Engineer: How does a binder grip a site made mostly of strands, where polar side chains that need hydrogen-bond partners sit among aromatic rings? The target is the pyrimidine/purine nucleoside phosphorylase of Sulfurimonas denitrificans.

Its sequence is: MTKFENVTVVKKANIYDGGKVTSRTVEFADGTRKTLGIMMPGEYTFNTAEAEIMEMMSGELDIRLPNEDWKTLNTPESFNVPANSSFDLKIRTVTDYCCSYIK

The starting 92-residue minibinder is: GALVALALAFFAKTPSDEEEAANATPKQRELYALAYDLLKEAGFSDEELEEFRKRLGGLFRNQIKRYADDPAEFRRYAEKSVRQGKNGEYDH

The predicted pose of the binder on its target:
Amino acid sequence: MTKFENVTVVKKANIYDGGKVTSRTVEFADGTRKTLGIMMPGEYTFNTAEAEIMEMMSGELDIRLPNEDWKTLNTPESFNVPANSSFDLKIRTVTDYCCSYIK
Amino acid sequence: GALVALALAFFAKTPSDEEEAANATPKQRELYALAYDLLKEAGFSDEELEEFRKRLGGLFRNQIKRYADDPAEFRRYAEKSVRQGKNGEYDH
């Protein structure tokens, strides 16, 4: 099982869509950050300022990336999202994810 | 009109952004105005508005280009983004 060691965990949760999407920020010694989160079943749109890697560790879902049609992700699977963009999710079962911010 | 001019100015942060805005098509100008009107209606403070422009201005400029021919889809997307910004929901 993958784990993060020697990190700072930000105590304040990130809360979206009335609590249906929540995450916790983890900060690394090299100045980078990731979030670890849960998405309840639902449909969501997320915006990106920074480019991201979305690692979907478990769950049943469809995604729509910029300039692409909807597709089913087969977890565990990762996808990249460009900076200054968005992506859409149809979450069918509780989904466990990690978001990594990239510069 | 005046709304379009304000919208173009709001979304242009750099000289390159200003050039892009100056070359906006009529359909794109309508989406700039729509986006700005949504921000006004949402009641952002000056500080919130600056954060929105900084974090999501680039997104909106890109989506205006992408959805120039589909204003309904642009509006649906923009409304969600404005609400998320008003709630401070920039990370996920």
């Amino acid at each position: 099982m993958t784990k993060f060691e020697n990190v700072t965990v930000v105590k304040k949760a990130n809360i979206y869509d009335g609590g249906k999407v929540t995450s916790r920020t983890v900060e690394f010694a090299d100045g980078t950050r990731k979030t670890l989160g849960i998405m309840m079943p639902g449909e969501y749109t997320f915006n990106t300022a920074e480019a991201e890697i979305m690692e979907m560790m478990s769950g049943e879902l469809d995604i729509r990336l910029p300039n692409e049609d909807w597709k089913t992700l087969n977890t565990p699977e990762s996808f990249n999202v460009p900076a200054n963009s968005s992506f859409d999710l149809k979450i069918r079962t509780v989904t466990d994810y990690c978001c990594s911010y990239i510069k | 009109g005046a709304l379009v001019a304000l919208a173009l100015a709001f979304f242009a942060k750099t000289p390159s952004d200003e050039e892009e805005a100056a070359n906006a098509t009529p359909k794109q100008r309508e989406l700039y105005a729509l986006a700005y009107d949504l921000l006004k209606e949402a009641g952002f403070s000056d500080e919130e508005l600056e954060e929105f422009r900084k974090r999501l201005g680039g997104l909106f400029r890109n989506q205006i280009k992408r959805y120039a021919d589909d204003p309904a889809e642009f509006r649906r997307y923009a409304e969600k983004s404005v609400r998320q910004g008003k709630n401070g929901e920039y990370d996920h």

Analyst: Every structure and binding effect here comes from computation rather than measurement. Each candidate is made from the best design so far, the reference, and compared with it.

Engineer: Is the candidate with G to E at position 58 a poorer binder than the reference?

Analyst: No, it is predicted to be equivalent. In helix 4, glycine only grazes target N84, while glutamate rests against it and forms a hydrogen bond. Losses elsewhere, including binder N62's bond to that residue's backbone, may cancel the gain. The reference stays.

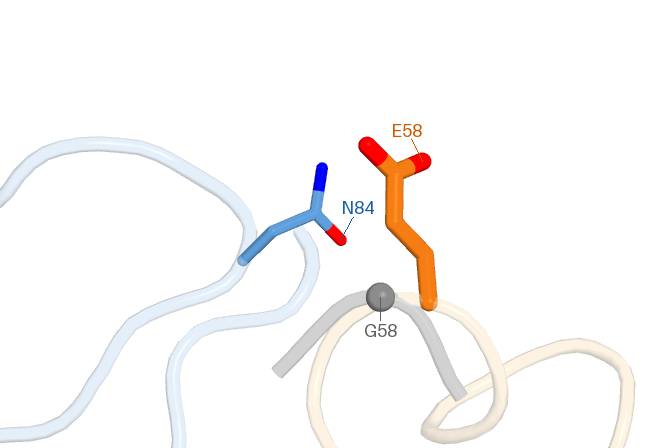
G to E at position 58, with the old residue gray, the new one orange and target N84 blue. The close-ups each come from a single predicted structure, whose polar contacts are dashed; the text goes by what most predictions agree on, which may be fewer bonds.

Engineer: Does S to T at position 81 lose or gain affinity?

Analyst: It loses predicted affinity, so serine stays. This helix 5 residue hydrogen-bonds to target N47. Threonine keeps the hydroxyl but adds a methyl that might crowd the bond, though there is no reliable structure to confirm that.

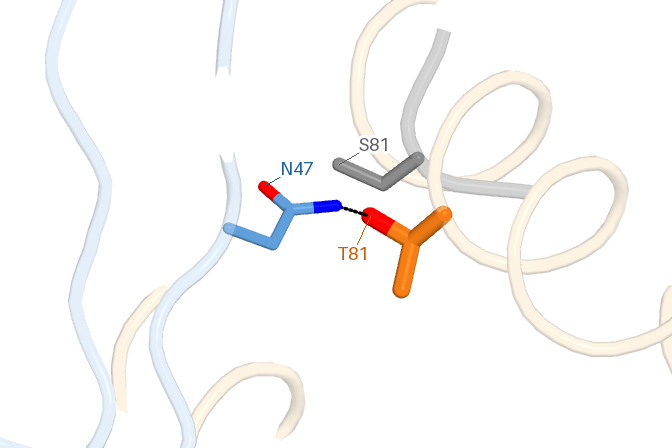
S to T at position 81, with target N47.

Engineer: Would L to H at position 59, Y to N at position 77 and H to R at position 92 together hurt binding?

Analyst: No real effect is predicted, and none is kept. Histidine 59 adds hydrogen bonds to target N47 and the S85 backbone, while asparagine 77 gives up tyrosine's packing against target T45 and S86. At the binder's tail, arginine replaces histidine's hydrogen bond to target E52 with a salt bridge. Gains and losses may balance.

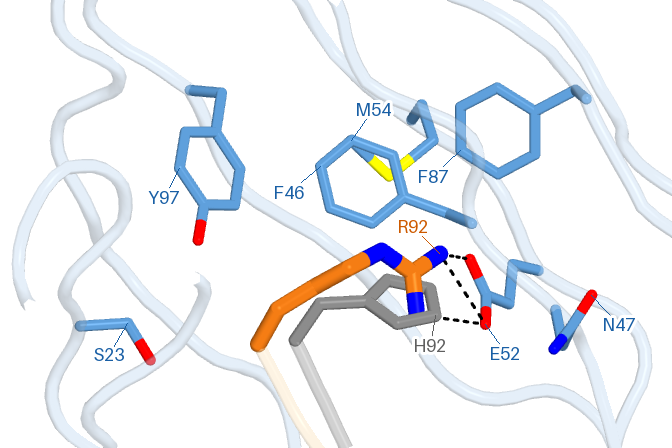
H to R at position 92, with target residues including F46, E52 and F87.

Engineer: What is the net effect of R to F at position 66?

Analyst: A net loss in predicted binding, so it is dropped. The helix 4 arginine lies against target loop residues P66 and N67. A rigid ring may suit that spot less than a flexible chain, but its placement is uncertain.

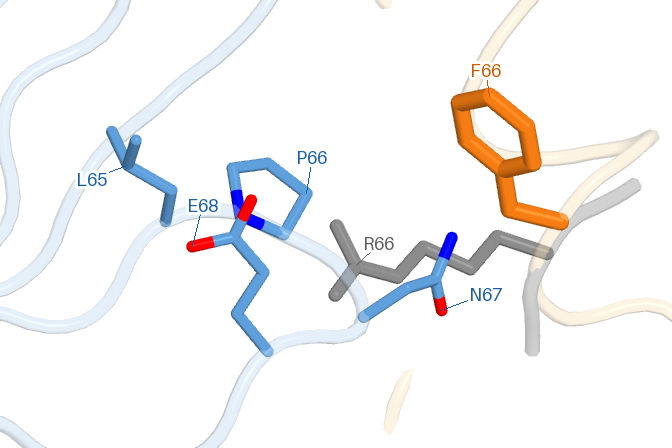
R to F at position 66, with target L65, P66, N67 and E68.

Engineer: Does E to Y at position 89 strengthen or weaken the complex?

Analyst: Neither, by prediction, so glutamate stays. This loop residue leans on target Y16. Its charge may be dispensable, although the tyrosine cannot be placed reliably.

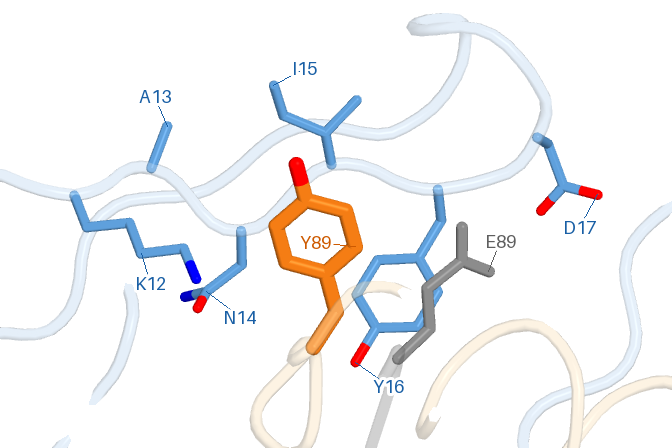
E to Y at position 89, with target K12 through D17.

Engineer: Rank L to N at position 56 against the reference: which binds more strongly?

Analyst: Neither; they are computed to be equivalent, and leucine stays. It only brushes target N47 from helix 4, so there may be little to lose. Where asparagine sits is unclear.

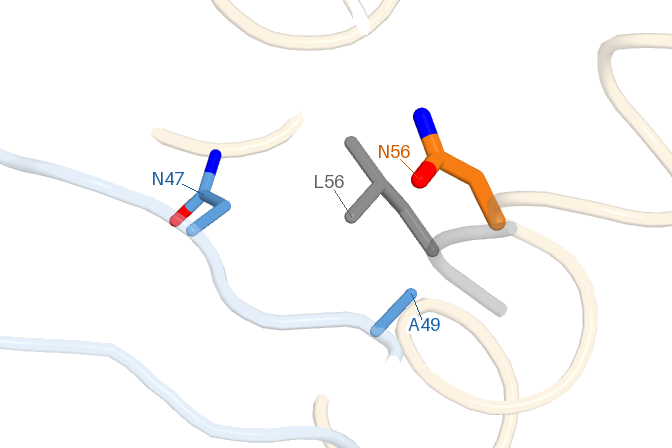
L to N at position 56, with target N47 and A49.

Engineer: Do R to V at position 55, L to Q at position 59 and K to N at position 80 make a poorer binder?

Analyst: Yes, a poorer one in the prediction, so all are dropped. Valine removes a positive charge near target R33. However, leucine 59 packs against target N47, N84 and S85, and lysine 80 hydrogen-bonds to target T45. Disturbing those contacts could be costly, but there is no dependable structure and no single edit can be blamed.

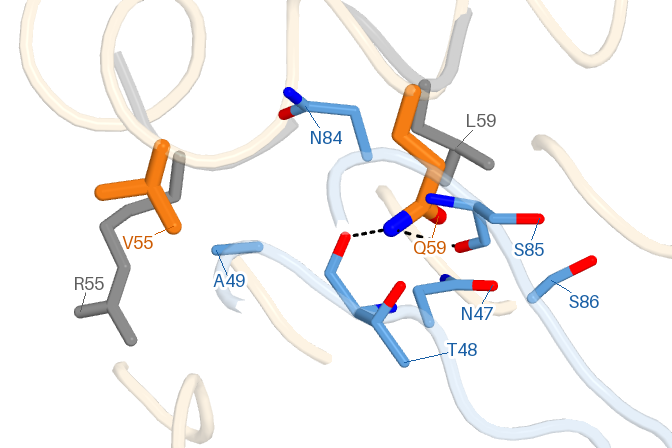
L to Q at position 59 and R to V at position 55, with target residues including N47, N84 and S85.

Engineer: Does N to H at position 62 lose or gain affinity?

Analyst: Neither gain nor loss is predicted, so asparagine stays. From helix 4 it hydrogen-bonds to the backbone of target N84. Histidine can also donate such a bond, but whether it does here is unresolved.

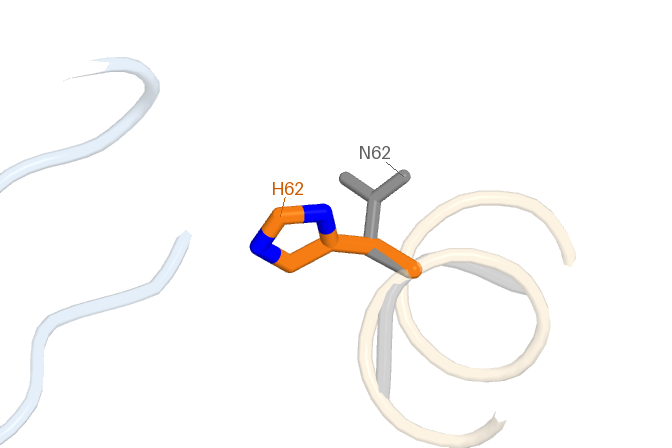
N to H at position 62, with the old binder laid onto the new pose and no target residue close enough to draw.

Engineer: Would Q to R at position 84 hurt how the binder sticks?

Analyst: No, it is predicted to help, and this becomes the reference. Both residues reach from helix 5 to hydrogen-bond with the backbone of target T45. Arginine gives up a bond to target N47 but forms a salt bridge with D17 and lies against F46. Its length and positive charge plausibly suit that acidic loop residue.

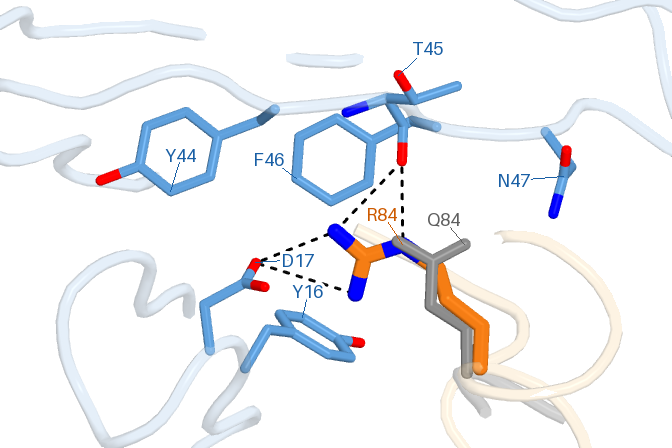
Q to R at position 84, with target residues including D17, T45, F46 and N47.

Engineer: What is the net effect of N to Y at position 62?

Analyst: A predicted net loss, so asparagine and its bond to the target N84 backbone remain. Since histidine is tolerated, tyrosine's larger ring may be the difficulty, though its contacts are unknown.

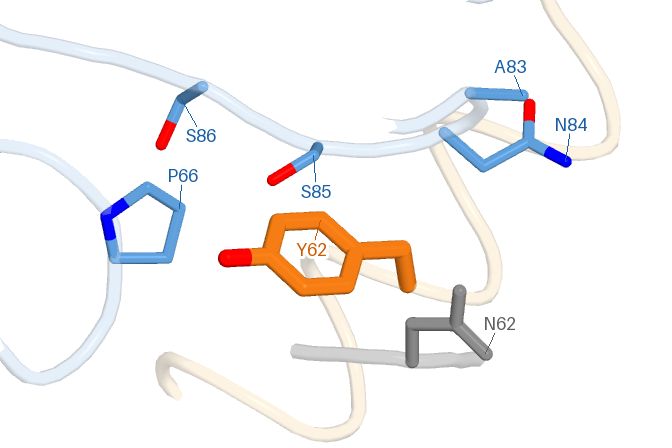
N to Y at position 62, with target P66 and A83 through S86.

Engineer: Do R to F at position 55, R to Y at position 66 and H to S at position 92 strengthen or weaken the complex?

Analyst: They weaken it greatly in the prediction and are discarded. Arginine 55 now only skims target A49, while arginine 66 lies against target P66 and N67. Histidine 92 nestles among target F46, F87 and C99 and hydrogen-bonds to E52. Serine could hardly fill that space, but the new arrangement is uncertain and the three effects cannot be separated.

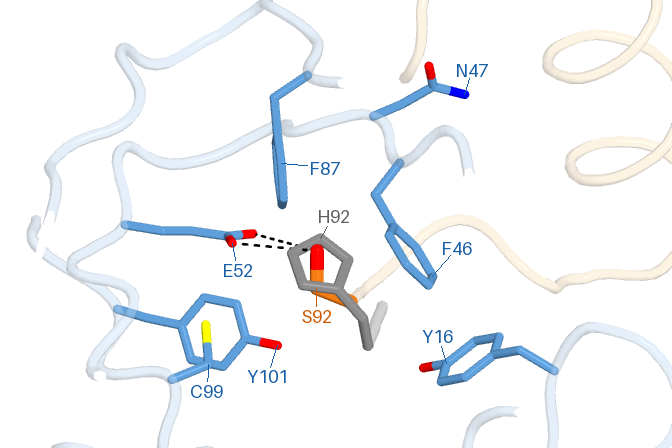
H to S at position 92, with target residues including F46, E52, F87 and C99.

Engineer: Which binds more strongly, Y to K at position 77 or the reference?

Analyst: The reference, by a wide predicted margin, so it stays. The helix 5 tyrosine covers target T45, S86 and D88 and hydrogen-bonds to D88. Lysine has no trustworthy placement, and may be a poor substitute for a flat ring lying across strands.

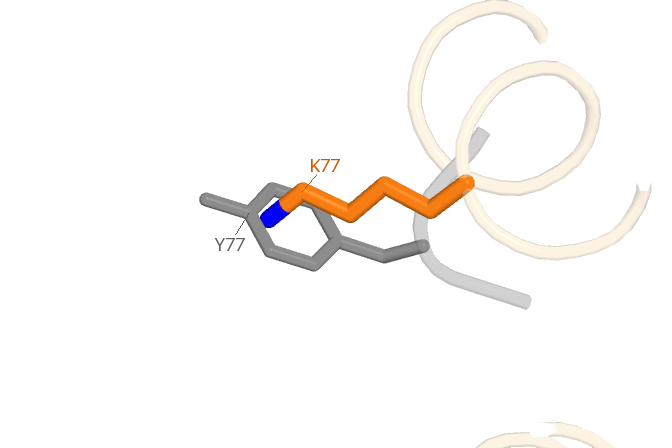
Y to K at position 77, with the old binder laid onto the new pose and no target residue close enough to draw.

Engineer: Is the candidate with R to K at position 55 a poorer binder?

Analyst: No, it is predicted to be better and becomes the reference. Arginine hardly reaches target A49, and lysine makes no lasting contact, so direct contacts don't explain the gain. Elsewhere, binder Y77 trades its contacts with target D88 for packing and a hydrogen bond with N47, which may contribute.

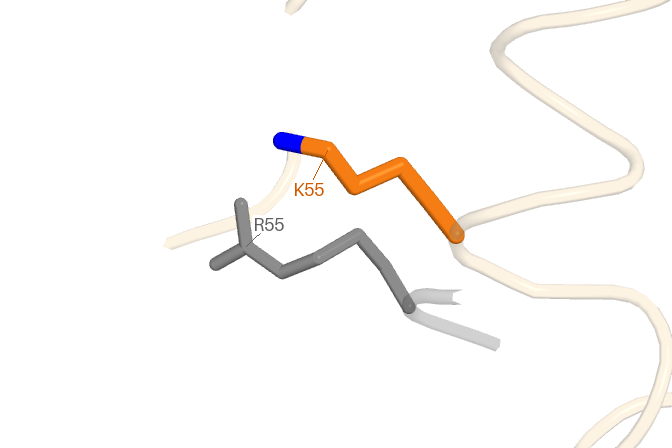
R to K at position 55, with no target residue close enough to draw.

Engineer: Does a candidate with L to A at position 59, R to K at position 76 and R to Q at position 84 lose or gain affinity?

Analyst: It gains predicted affinity, and all three edits enter the reference. Alanine still touches target N47, N84 and S85, and binder Q63 now packs against target S86. In helix 5, lysine 76 avoids arginine's close approach to target R64, perhaps easing repulsion, although binder R66 now nears that charge. The restored glutamine 84 loses the salt bridge to target D17 but bonds to the T45 backbone. No edit can take sole credit.

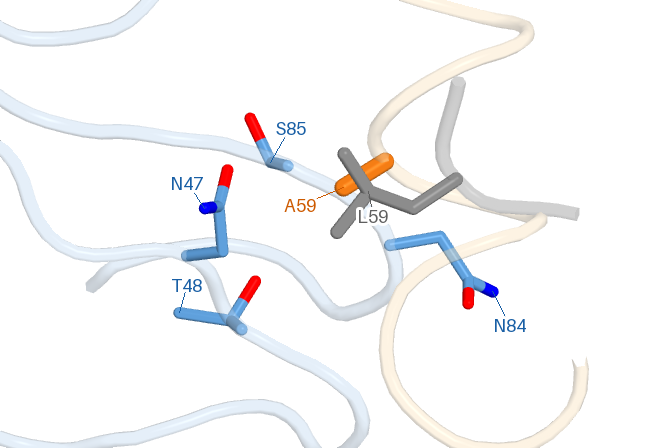
L to A at position 59, with target N47, T48, N84 and S85.

Engineer: Would K to R at position 80 hurt binding?

Analyst: Probably, according to the prediction, so lysine stays. It rests on target T45 from helix 5, whereas arginine hydrogen-bonds there. Binder Q63 loses its packing against target S86, but other contacts appear, so the cause is unclear.

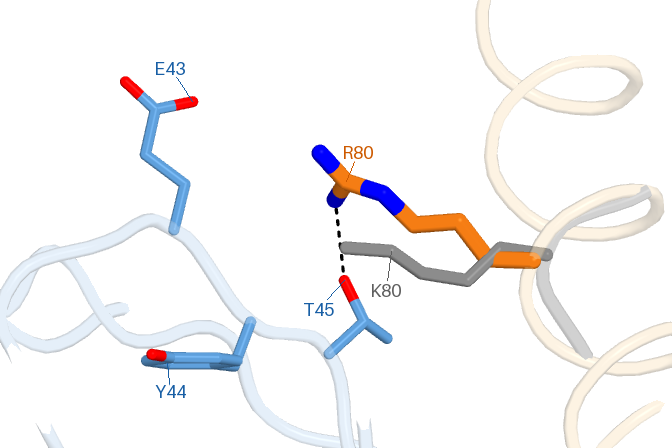
K to R at position 80, with target E43, Y44 and T45.

Engineer: What is the net effect of D to I at position 91?

Analyst: A slight net gain in predicted binding, making this the reference. The loop aspartate forms a salt bridge with target R33 and touches Y101; isoleucine rests against target N14 instead. Binder Q84 gains hydrogen bonds to target Y16 and D17, while binder H92 loses backbone bonds to target Y97 and Y101. The gains may narrowly outweigh the losses.

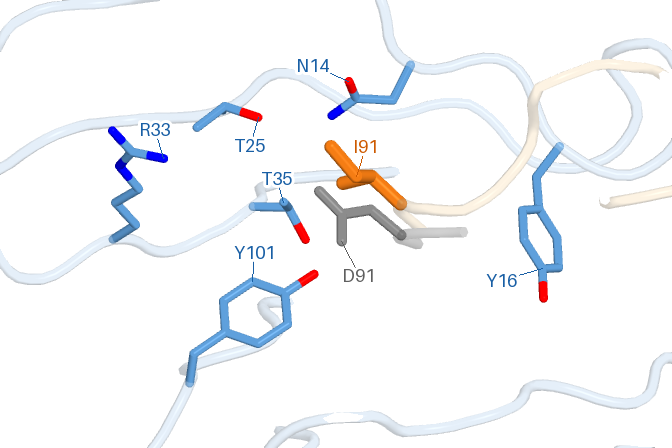
D to I at position 91, with target residues including N14, R33 and Y101.

Engineer: Does I to P at position 91 strengthen or weaken the complex?

Analyst: It weakens the modelled complex, so isoleucine stays. Proline contacts target T48 instead of N14, and binder Q84 loses its hold on target Y16. Proline's constrained backbone may redirect the tail.

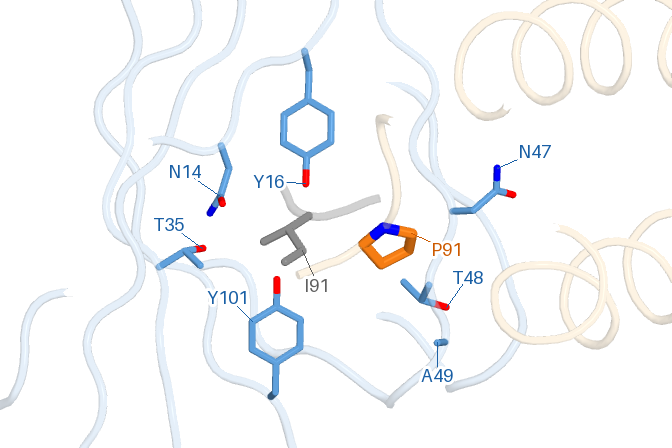
I to P at position 91, with target residues including N14, Y16 and T48.

Engineer: Rank N to Q at position 62, Q to L at position 63 and I to Y at position 91, taken together, against the reference.

Analyst: The reference is predicted to bind far more strongly and stays. Glutamine 62 touches target P66 and S86 but lacks the bond to the N84 backbone, and leucine 63 cannot keep glutamine's bond to target S86. Tyrosine 91 leaves target N14 for Y16, R33 and Y101. The binder shifts, and its Y77 lets go of target N47. The lost hydrogen bonds may matter most, but no edit is isolated.

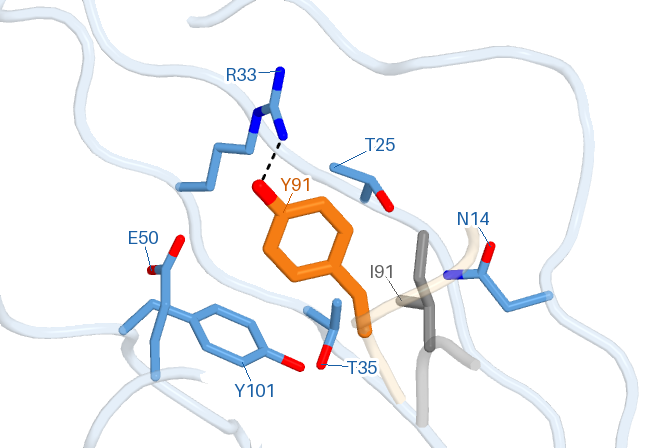
I to Y at position 91, with target residues including N14, R33 and Y101.

Engineer: Is the candidate with Y to S at position 77 a poorer binder?

Analyst: Yes, far poorer by prediction, so tyrosine stays. It lies against target T45 and N47 and hydrogen-bonds to N47. Serine is probably too short to do the same, though its placement is unknown. Size may not be everything, since asparagine is tolerated here in an earlier candidate, where the accompanying edits may compensate.

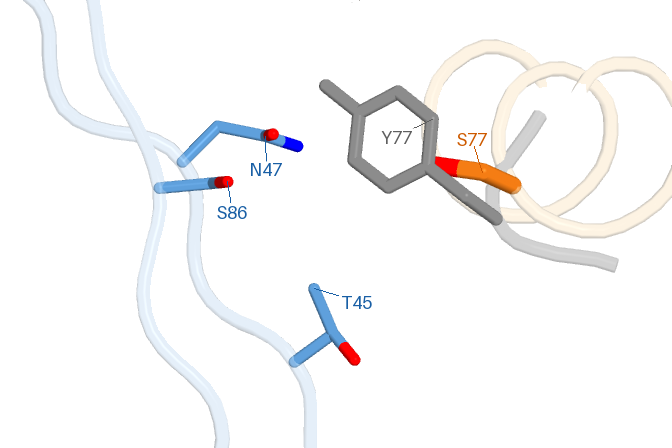
Y to S at position 77, with target T45, N47 and S86.

Engineer: Which design is best overall?

Analyst: The one carrying R to K at position 55, L to A at position 59, R to K at position 76 and D to I at position 91, with position 84 back to glutamine. It is predicted to bind far better than the start, and its interface is modelled with confidence.

Its sequence is: GALVALALAFFAKTPSDEEEAANATPKQRELYALAYDLLKEAGFSDEELEEFRKKLGGAFRNQIKRYADDPAEFRKYAEKSVRQGKNGEYIH

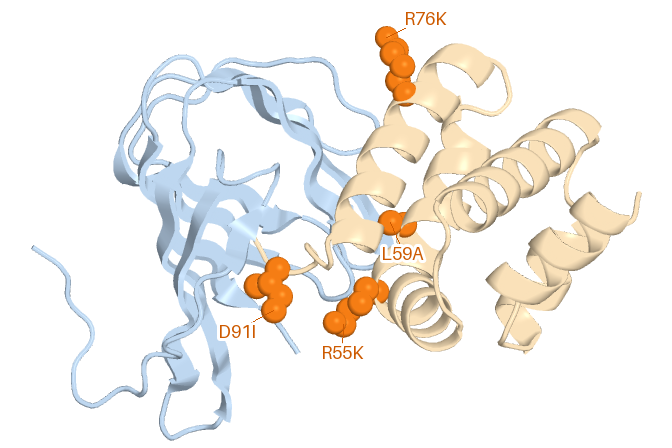
The whole final complex, with the target pale blue, the binder pale orange and side chains that differ from the start as orange spheres.

Engineer: What does this target want from a binder?

Analyst: The predictions favor surrounding target N47 with tyrosine at binder position 77, serine at 81 and nonpolar packing at 59, where alanine suffices. Amides at binder positions 62 and 63 supply hydrogen bonds to target N84 and S86, and glutamine or arginine at binder position 84 reaches target D17 and T45. In the tail, they favor histidine 92 against target Y16, F46 and E52 and, slightly, isoleucine 91 against target N14. Lysine is preferred to arginine at 55, and probably at 80.

They disfavor lysine or serine at binder position 77 especially, along with threonine at 81, tyrosine at 62, phenylalanine at 66 and proline at 91.